# A nanobody against the helix and strands of a BrnT family toxin

A tyrosine on a helix near the C-terminus marks this site on the target, a bacterial BrnT family toxin. Beside it lie hydrophobic strand residues, bordered by charged loops. The binder was a 122-residue nanobody. All structures and binding effects described here were computed, and none was measured.

Target sequence: MFEFDPNKSASNLEKHGIDFITAQQLWQDDYRLAVPAKTQGEERFALIAKLNQKVWTAVYTERGGNIRIISVRRAREKEEQLYEHYGI

Starting nanobody: QVQLVESGGGSAQPGGSLRLSCAVSGSIFSILLAGWFRQAPGKQRELVARINYDNGRTNYADSVKGRFTISRDNGWNTVYLQSNSLKPEDSAVYYCNVAGFSFETGEEYQYWGQGTQVTVSS

Predicted complex (target, then binder):
Amino acid sequence: MFEFDPNKSASNLEKHGIDFITAQQLWQDDYRLAVPAKTQGEERFALIAKLNQKVWTAVYTERGGNIRIISVRRAREKEEQLYEHYGI
Amino acid sequence: QVQLVESGGGSAQPGGSLRLSCAVSGSIFSILLAGWFRQAPGKQRELVARINYDNGRTNYADSVKGRFTISRDNGWNTVYLQSNSLKPEDSAVYYCNVAGFSFETGEEYQYWGQGTQVTVSS
Repeated sequence: MFEFDPNKSASNLEKHGIDFITAQQLWQDDYRLAVPAKTQGEERFALIAKLNQKVWTAVYTERGGNIRIISVRRAREKEEQLYEHYGI
Repeated sequence: QVQLVESGGGSAQPGGSLRLSCAVSGSIFSILLAGWFRQAPGKQRELVARINYDNGRTNYADSVKGRFTISRDNGWNTVYLQSNSLKPEDSAVYYCNVAGFSFETGEEYQYWGQGTQVTVSS
């Protein structure tokens, strides 16, 4: 189950070309990579996954078995290289 | 510092089974994959099996498909290789590997164990 701030989703669409409804499909990518994104405060994770021939990086938290999407952007070059090298 | 310690190796007869364990200790925030590799004398190290940290998806070398199973505990303290229907050609030193990535620093990590010997009599 996914959660998000609708205002942040709309801003993300304007800024990065993807809203958080569409970004939920990133979790269907079997070859996705996920790593911790932050070591202080609320624990956050980065998901590196492909959607529509593009690699994206989503920052999220987990709350009670739900995924809360915080931001989504195109993957940086290094992140895309990791996806291609380690995606299984 | 992250340390990987393999155990469960030893001798087996053809058709037998061994369960290899890899104890993972230390602080690692960024596991992408864990895996098992093996190296027989005079040969290059080869991938045996890998498991994705996030979704549990696995990949196996063709030579072990249907016979070997990689798994891990929920806390990723231990990665396992259940090795069934062993053959003499499975004799090798088996190495545990963890590949990781720090999102904050952009650095990749690989950690290797010291290896555990598996010997299947001919």

Residues are numbered sequentially along each chain, not by an antibody scheme. In the starting model, all three CDRs were near the site. CDR1 and CDR3 converged on that tyrosine, target Tyr86, while CDR2 met the target loop at Asp30 and Arg32. In CDR3, Phe101 lay against the helix and Phe103 against the strand surface. Each step mutated the best design so far and was compared with it.

## CDR2 and the neighboring loops

In step 1, Arg50Phe + Asn55Gln + Gly106Asp was strongly disfavored by the calculation. Binder Asn55 in CDR2 had hydrogen-bonded to the backbone of target Asp30 and rested against target Arg32, whereas Arg50 and Gly106 had only grazed the toxin. The longer glutamine may have fitted that loop poorly, but the variant could not be placed reliably and no single mutation could be blamed.

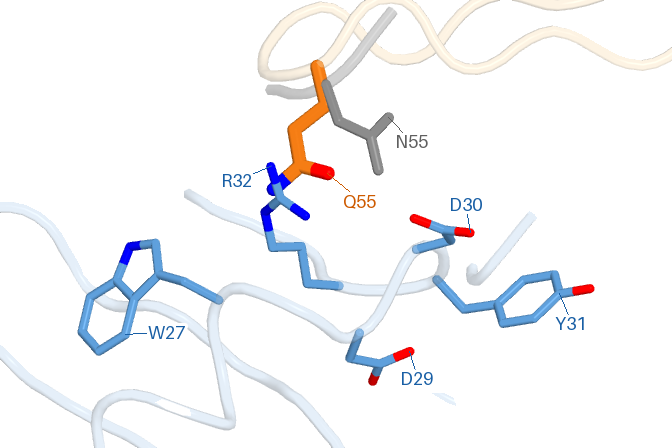
Asn55Gln laid onto the starting pose near target Asp30, Tyr31 and Arg32, with the old side chain gray, the new one orange and target residues blue. Only one of the repeated predictions is pictured each time, with dashes for its possible hydrogen bonds; the text goes by what most predictions agree on, which may be fewer bonds.

Ser30Leu + Arg50Tyr, in step 2, was expected to hurt binding. Ser30 in CDR1 had brushed target Val35 and Pro36, and Arg50 in CDR2 had brushed target Tyr86 and Ile88. Neither strong contacts to lose nor a dependable new pose offered an explanation, though crowding by the leucine or the ring was possible.

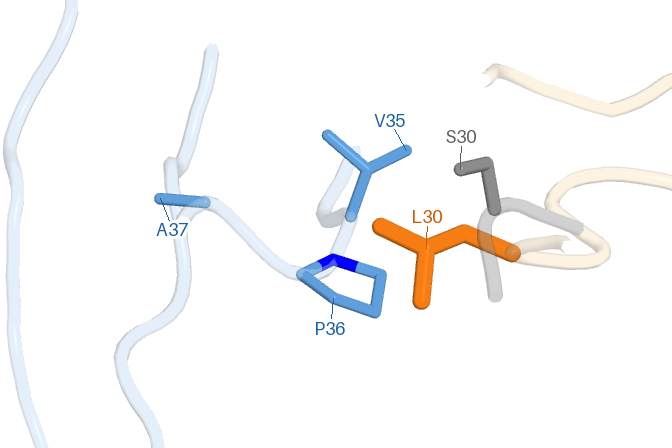
Ser30Leu laid onto the starting pose beside target Val35, Pro36 and Ala37.

For Tyr53Phe + Gly106Lys in step 3, the predicted effect was negative. Tyr53 in CDR2 had made no consistent contact, and Gly106 in CDR3 had barely reached target Lys78. A second lysine there might have been repelled, but the modelled complex was too uncertain to tell.

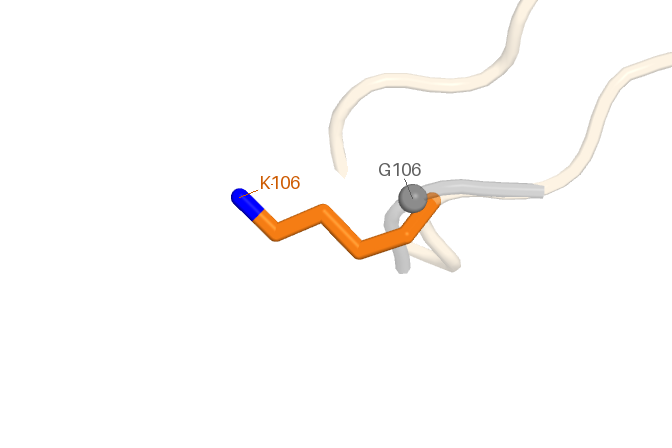
Gly106Lys, with no target residue close enough to be drawn.

Step 4, Leu32Ala + Leu33Pro + Asp54Tyr, was predicted to diminish binding. Both CDR1 leucines had packed against target Tyr86, with binder Leu32 also reaching target Leu33 and Val35. Asp54 in CDR2 had formed a salt bridge with target Arg32. No trustworthy pose emerged, and lost hydrophobic surface, lost charge or a proline-constrained backbone could each have contributed.

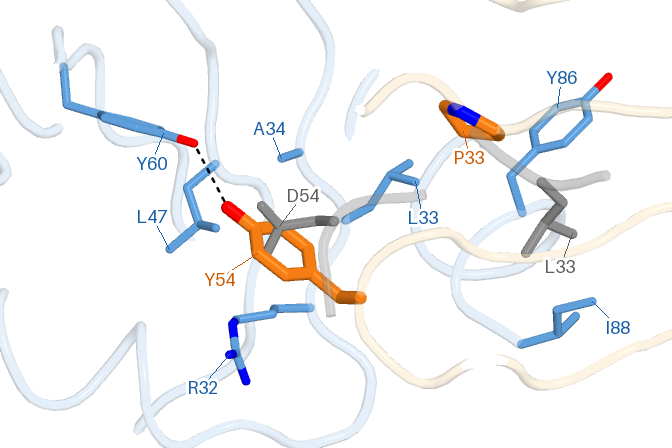
Asp54Tyr and Leu33Pro near target Arg32, Leu33, Ala34 and Tyr86.

## The helix face and the CDR1 rim

With Glu108Gln in step 5, predicted binding was essentially unchanged. This CDR3 glutamate had formed a salt bridge with target Lys78 and a hydrogen bond with target Tyr86, while the glutamine kept only the packing on target Leu82. Binder Leu32 gained target Leu82, and Phe101 gained target Glu79. The polar contacts were apparently dispensable or compensated, and the starting design was retained.

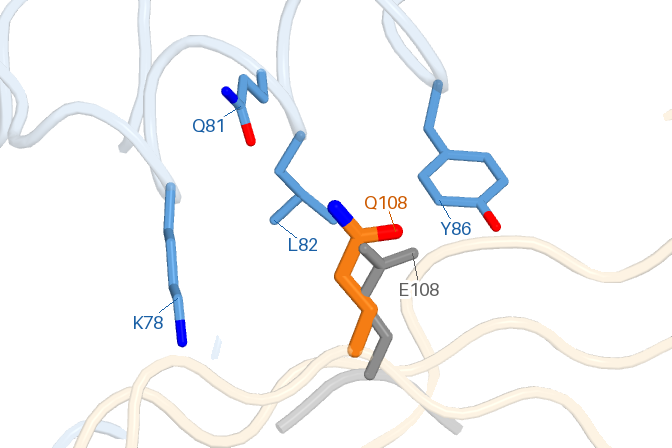
Glu108Gln beside target Lys78, Gln81, Leu82 and Tyr86.

In step 6, Ser30Gly made the modelled interaction much stronger and gave a new best design so far. Like the serine, the glycine only skimmed target Val35 and Pro36, and the one new contact joined binder Phe103 to target Val59. That hardly accounted for so large a gain. Glycine may have let CDR1 adopt a more comfortable backbone conformation.

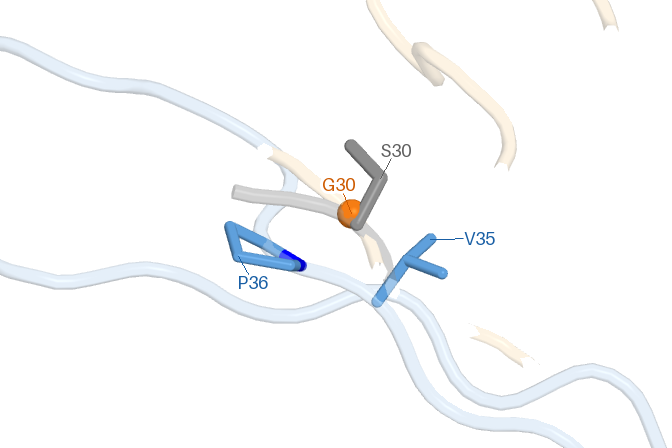
Ser30Gly next to target Val35 and Pro36.

Phe101Ser + Glu104Leu, both in CDR3, had a strongly negative predicted effect in step 7. Phe101 had covered target Lys78 and Leu82, and Glu104 had lain against target Lys38. The pair removed a broad nonpolar ring and an acid beside a lysine, either of which could have mattered. The variant had no reliable placement.

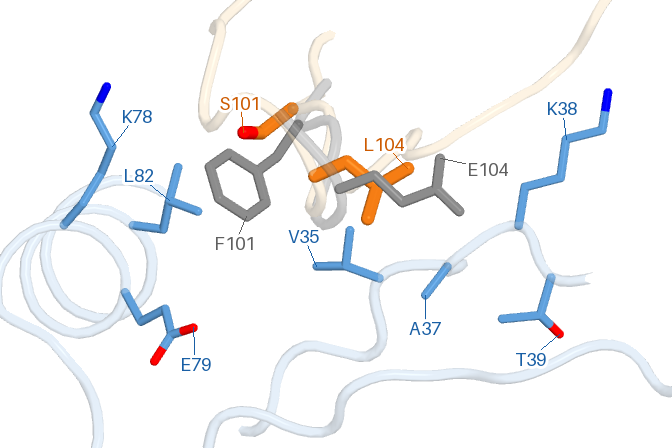
Phe101Ser and Glu104Leu near target Val35, Lys38, Lys78, Glu79 and Leu82.

Step 8, Phe29Arg + Leu32Val + Arg57Val, was favored by the calculation and carried forward. In CDR1, Arg29 kept the phenylalanine's packing on target Pro36 and added a salt bridge to target Glu43, a good match for a long side chain with a charged tip. Binder Val32 held target Leu33 but released target Val35 and Tyr86. Val57 in CDR2 kept target Asp30 while giving up the arginine's hydrogen bonds to target Tyr31 and Ile88.

Elsewhere, binder Phe101 gained target Glu79, Phe103 traded target Val59 for Val35, and Glu108 lost its salt bridge. The new charge pair was a plausible source of the gain, but it was not tested alone.

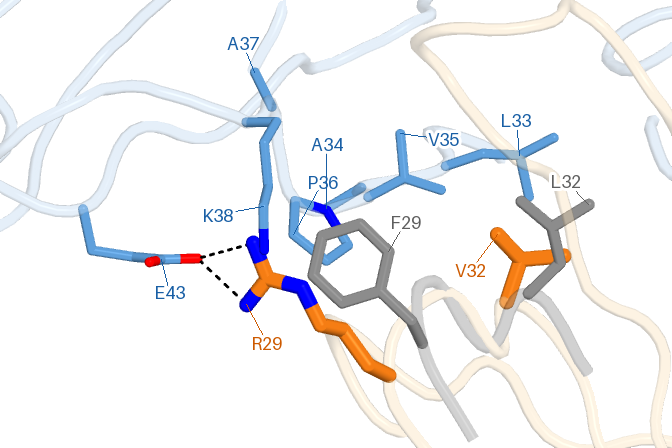
Leu32Val and Phe29Arg near target Leu33, Val35, Pro36 and Glu43.

Gly106Trp was predicted to diminish binding sharply in step 9. Where the glycine had scarcely met target Lys78, the tryptophan packed on target Glu79. Binder Phe101 lost both of those helix residues, and the CDR1 contacts rearranged. The bulky indole appeared to win its contact at the expense of the phenylalanine.

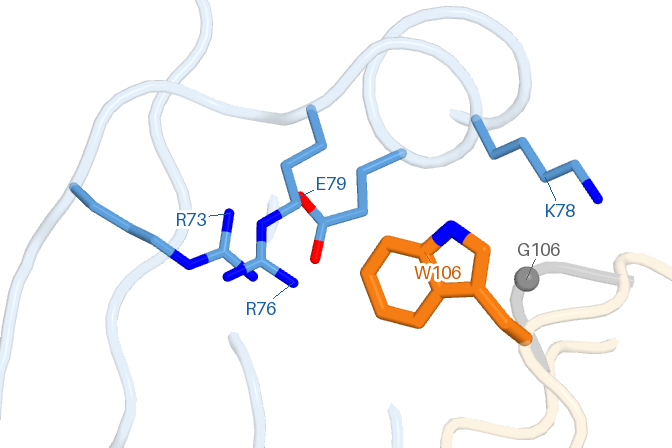
Gly106Trp among target Arg73, Arg76, Lys78 and Glu79.

## The Arg32 loop and the hydrophobic center

In step 10, Asn52Thr + Glu104Leu left the modelled interaction much weaker. Asn52 in CDR2 had hydrogen-bonded to the backbone of target Arg32, which the shorter threonine barely reached. Glu104 had bonded to the backbone of target Lys38, whereas the leucine found no stable partner. Binder Asp54 also lost its salt bridge and Asn55 its bond to target Asp30, suggesting that the polar contacts of CDR2 depended on one another. The two mutations' shares could not be separated.

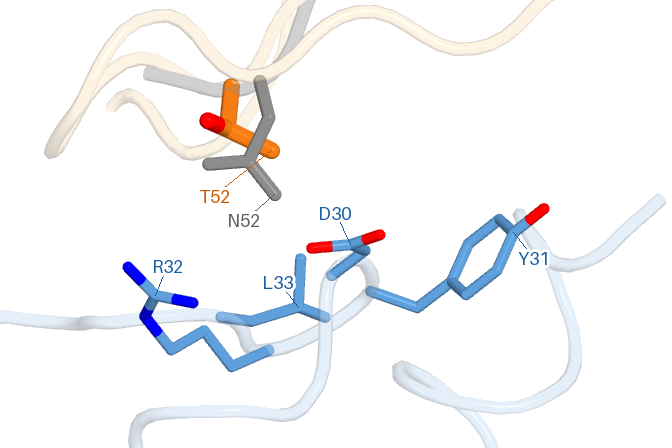
Asn52Thr beside target Asp30, Tyr31, Arg32 and Leu33.

The calculation disfavored Arg29Ser + Asp54Gly + Phe103Leu in step 11. The serine and glycine gave up the salt bridges to target Glu43 and Arg32, respectively. Leu103 kept target Ala37 and Ala46 and picked up Glu79, but lacked the ring's contacts with Val35 and Thr57. The nanobody shifted, and binder Asn52 and Asn55 lost their hydrogen bonds to the target backbone. With all three CDRs altered, the cause was not isolated.

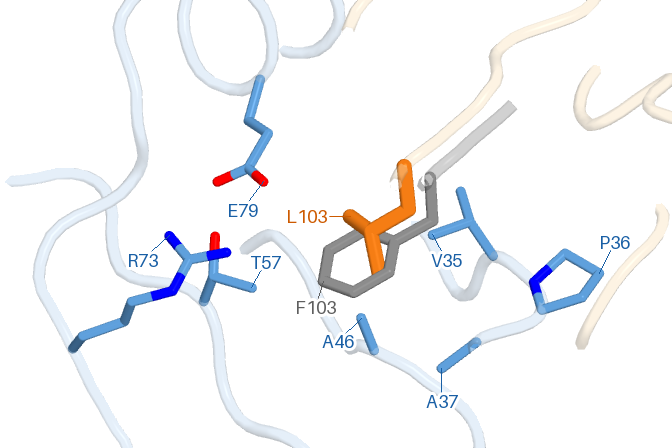
Phe103Leu near target Val35, Ala37, Ala46, Thr57 and Glu79.

Phe101Val, in step 12, was expected to hurt. The ring had spanned target Val35, Ile48, Lys78, Glu79 and Leu82, while the valine touched only Leu82 and Tyr86. Binder Arg50 and Asn52 gained hydrogen bonds, but Glu108 and Gln110 lost theirs to target His85 and Tyr86, respectively. Valine was probably too short to link the strands to the helix.

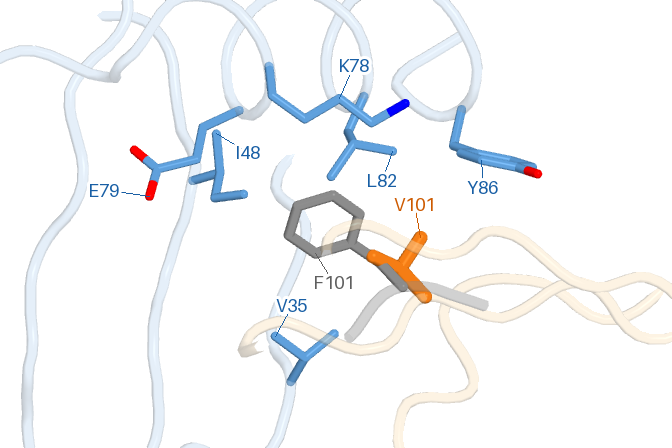
Phe101Val among target Val35, Ile48, Lys78, Glu79, Leu82 and Tyr86.

For step 13, Phe101Trp + Phe103Ile + Glu108Asp, the predicted effect was large and negative. Trp101 retained target Val35, Ile48 and Leu82 but missed Lys78 and Glu79. Ile103 kept the two target alanines and lost Val35 and Thr57. Asp108 still bonded to target Tyr86, though no longer to His85. The shapes of the two phenylalanines seemed to matter beyond their hydrophobicity, although none of these substitutions was tried singly.

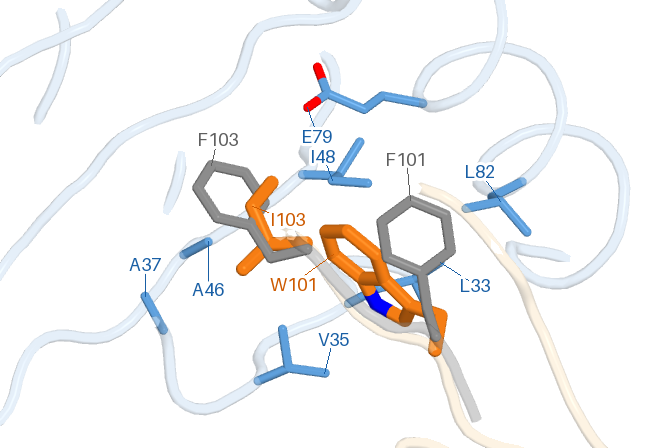
Phe103Ile and Phe101Trp near target Val35, Ala37, Ala46, Ile48 and Leu82.

## The Asp30 loop and the Lys78–Glu79 patch

Step 14, Leu33Val + Asn55Thr, was predicted to boost binding and became the best design so far. Binder Val33 preserved the leucine's packing on target Tyr86. Thr55 kept the hydrogen bond to the backbone of target Asp30 and the contact with Arg32, and it now packed on Asp30 as well. Binder Val57 also reached target Tyr31. Threonine, with a hydroxyl beside a methyl group, may have suited a loop that offered both bonding and packing, but either mutation could have produced the gain.

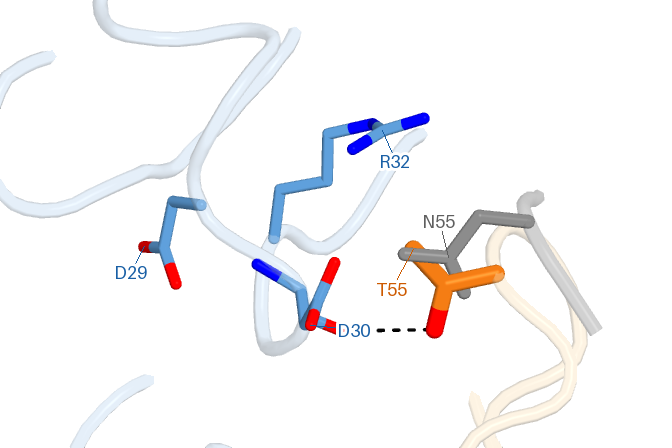
Asn55Thr beside target Asp29, Asp30 and Arg32.

Phe101Thr was heavily disfavored by the calculation in step 15. The threonine held target Val35 and Leu82 but lost Lys78 and Glu79, while binder Phe103 exchanged target Val59 for Val35. A small, partly polar side chain was presumably a poor cover for the nonpolar stems of those charged residues.

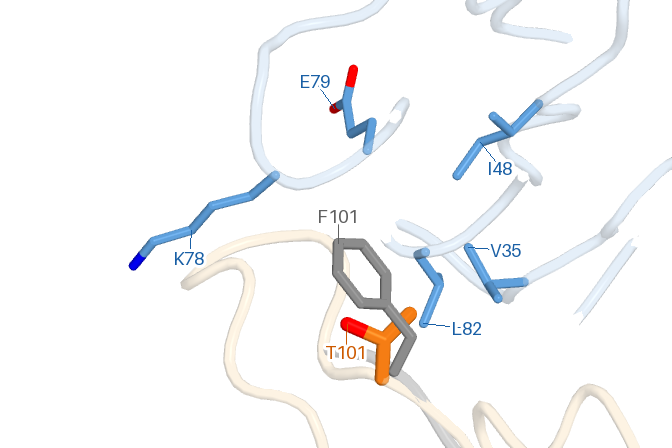
Phe101Thr among target Val35, Ile48, Lys78, Glu79 and Leu82.

With Phe101Leu in step 16, the modelled interaction became far weaker. Of the ring's partners on the target, Val35, Lys78 and Glu79 were lost and only Leu82 remained. Binder Phe103 again swapped target Val59 for Val35. Leucine is fully hydrophobic, so the missing property was more likely the reach and flat face of the phenyl ring.

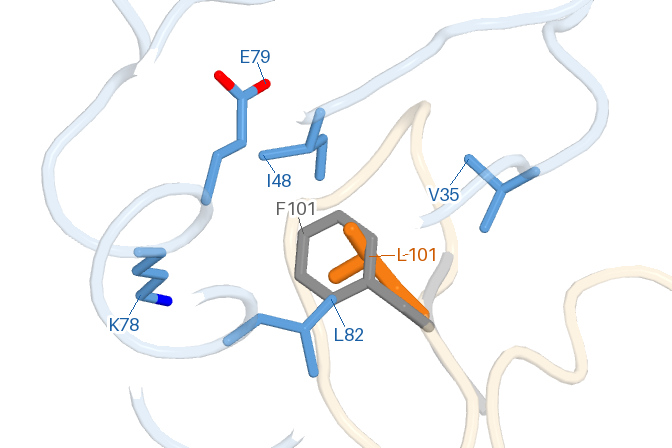
Phe101Leu among target Val35, Ile48, Lys78, Glu79 and Leu82.

In step 17, Ile31His + Ala99Val + Gly106Gln was expected to help and was kept. His31 in CDR1 only grazed target Ala34, as the isoleucine had, and Val99 in CDR3 maintained the alanine's contact with target Tyr86. Gln106 packed on target Lys78 and Glu79 and hydrogen-bonded to Glu79. Unlike the earlier tryptophan, this slender polar side chain left binder Phe101 in contact with both residues. That offered a likely explanation, though the three mutations were only assessed together.

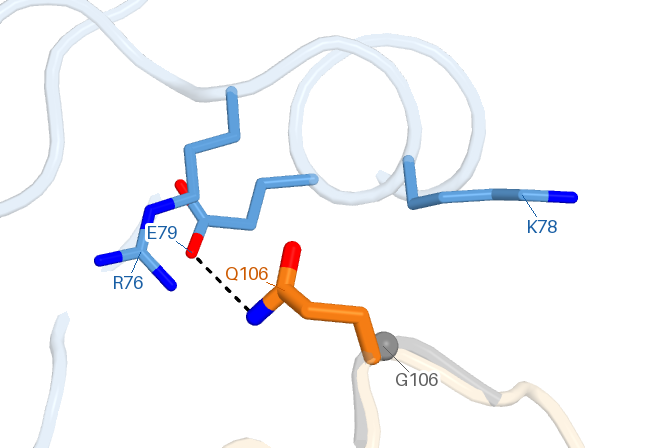
Gly106Gln near target Arg76, Lys78 and Glu79.

## The interface as a whole

The best design overall carried Phe29Arg + Ser30Gly + Ile31His + Leu32Val + Leu33Val + Asn55Thr + Arg57Val + Ala99Val + Gly106Gln. The calculation favored it strongly over the starting nanobody and modelled its interface with confidence.

Final nanobody: QVQLVESGGGSAQPGGSLRLSCAVSGSIRGHVVAGWFRQAPGKQRELVARINYDTGVTNYADSVKGRFTISRDNGWNTVYLQSNSLKPEDSAVYYCNVVGFSFETQEEYQYWGQGTQVTVSS

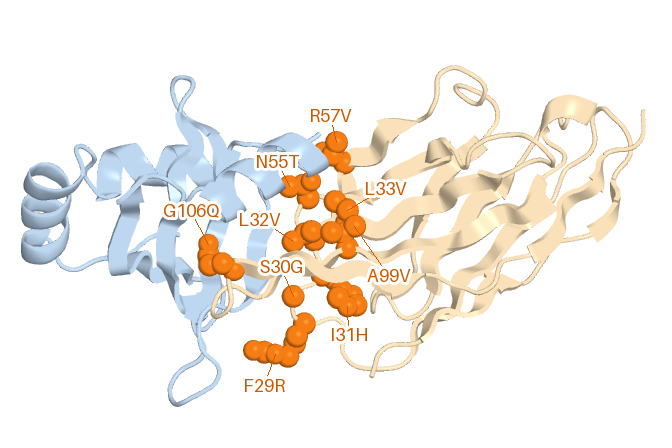
The final complex, with the target pale blue, the binder pale orange and side chains that differ from the start shown as orange spheres.

At the center, the predictions favored phenylalanine at binder position 101, spanning target Val35, Lys78, Glu79 and Leu82. Valine, threonine and leucine each did worse there alone. Phe103 covered target Val35, Ala37, Ala46 and Thr57, although its replacements were disfavored only in combinations. Target Tyr86 was enclosed by binder Val33, Val99 and Arg50, with hydrogen bonds from Glu108 and Gln110. The charge at 108 appeared optional.

At the rim, the favored designs paired binder Arg29 with target Glu43, Asp54 with target Arg32, and Gln106 with target Glu79. Binder Asn52 and Thr55 supplied short polar side chains for the backbone of the target's Asp30–Arg32 loop, while valines at 32 and 57 sufficed for packing. Glycine at binder position 30 gave the clearest single gain. The predictions argued against shrinking Phe101, crowding it with a bulky ring at 106, and combinations that disrupted the hydrogen bonds of CDR2 or replaced Glu104 with leucine.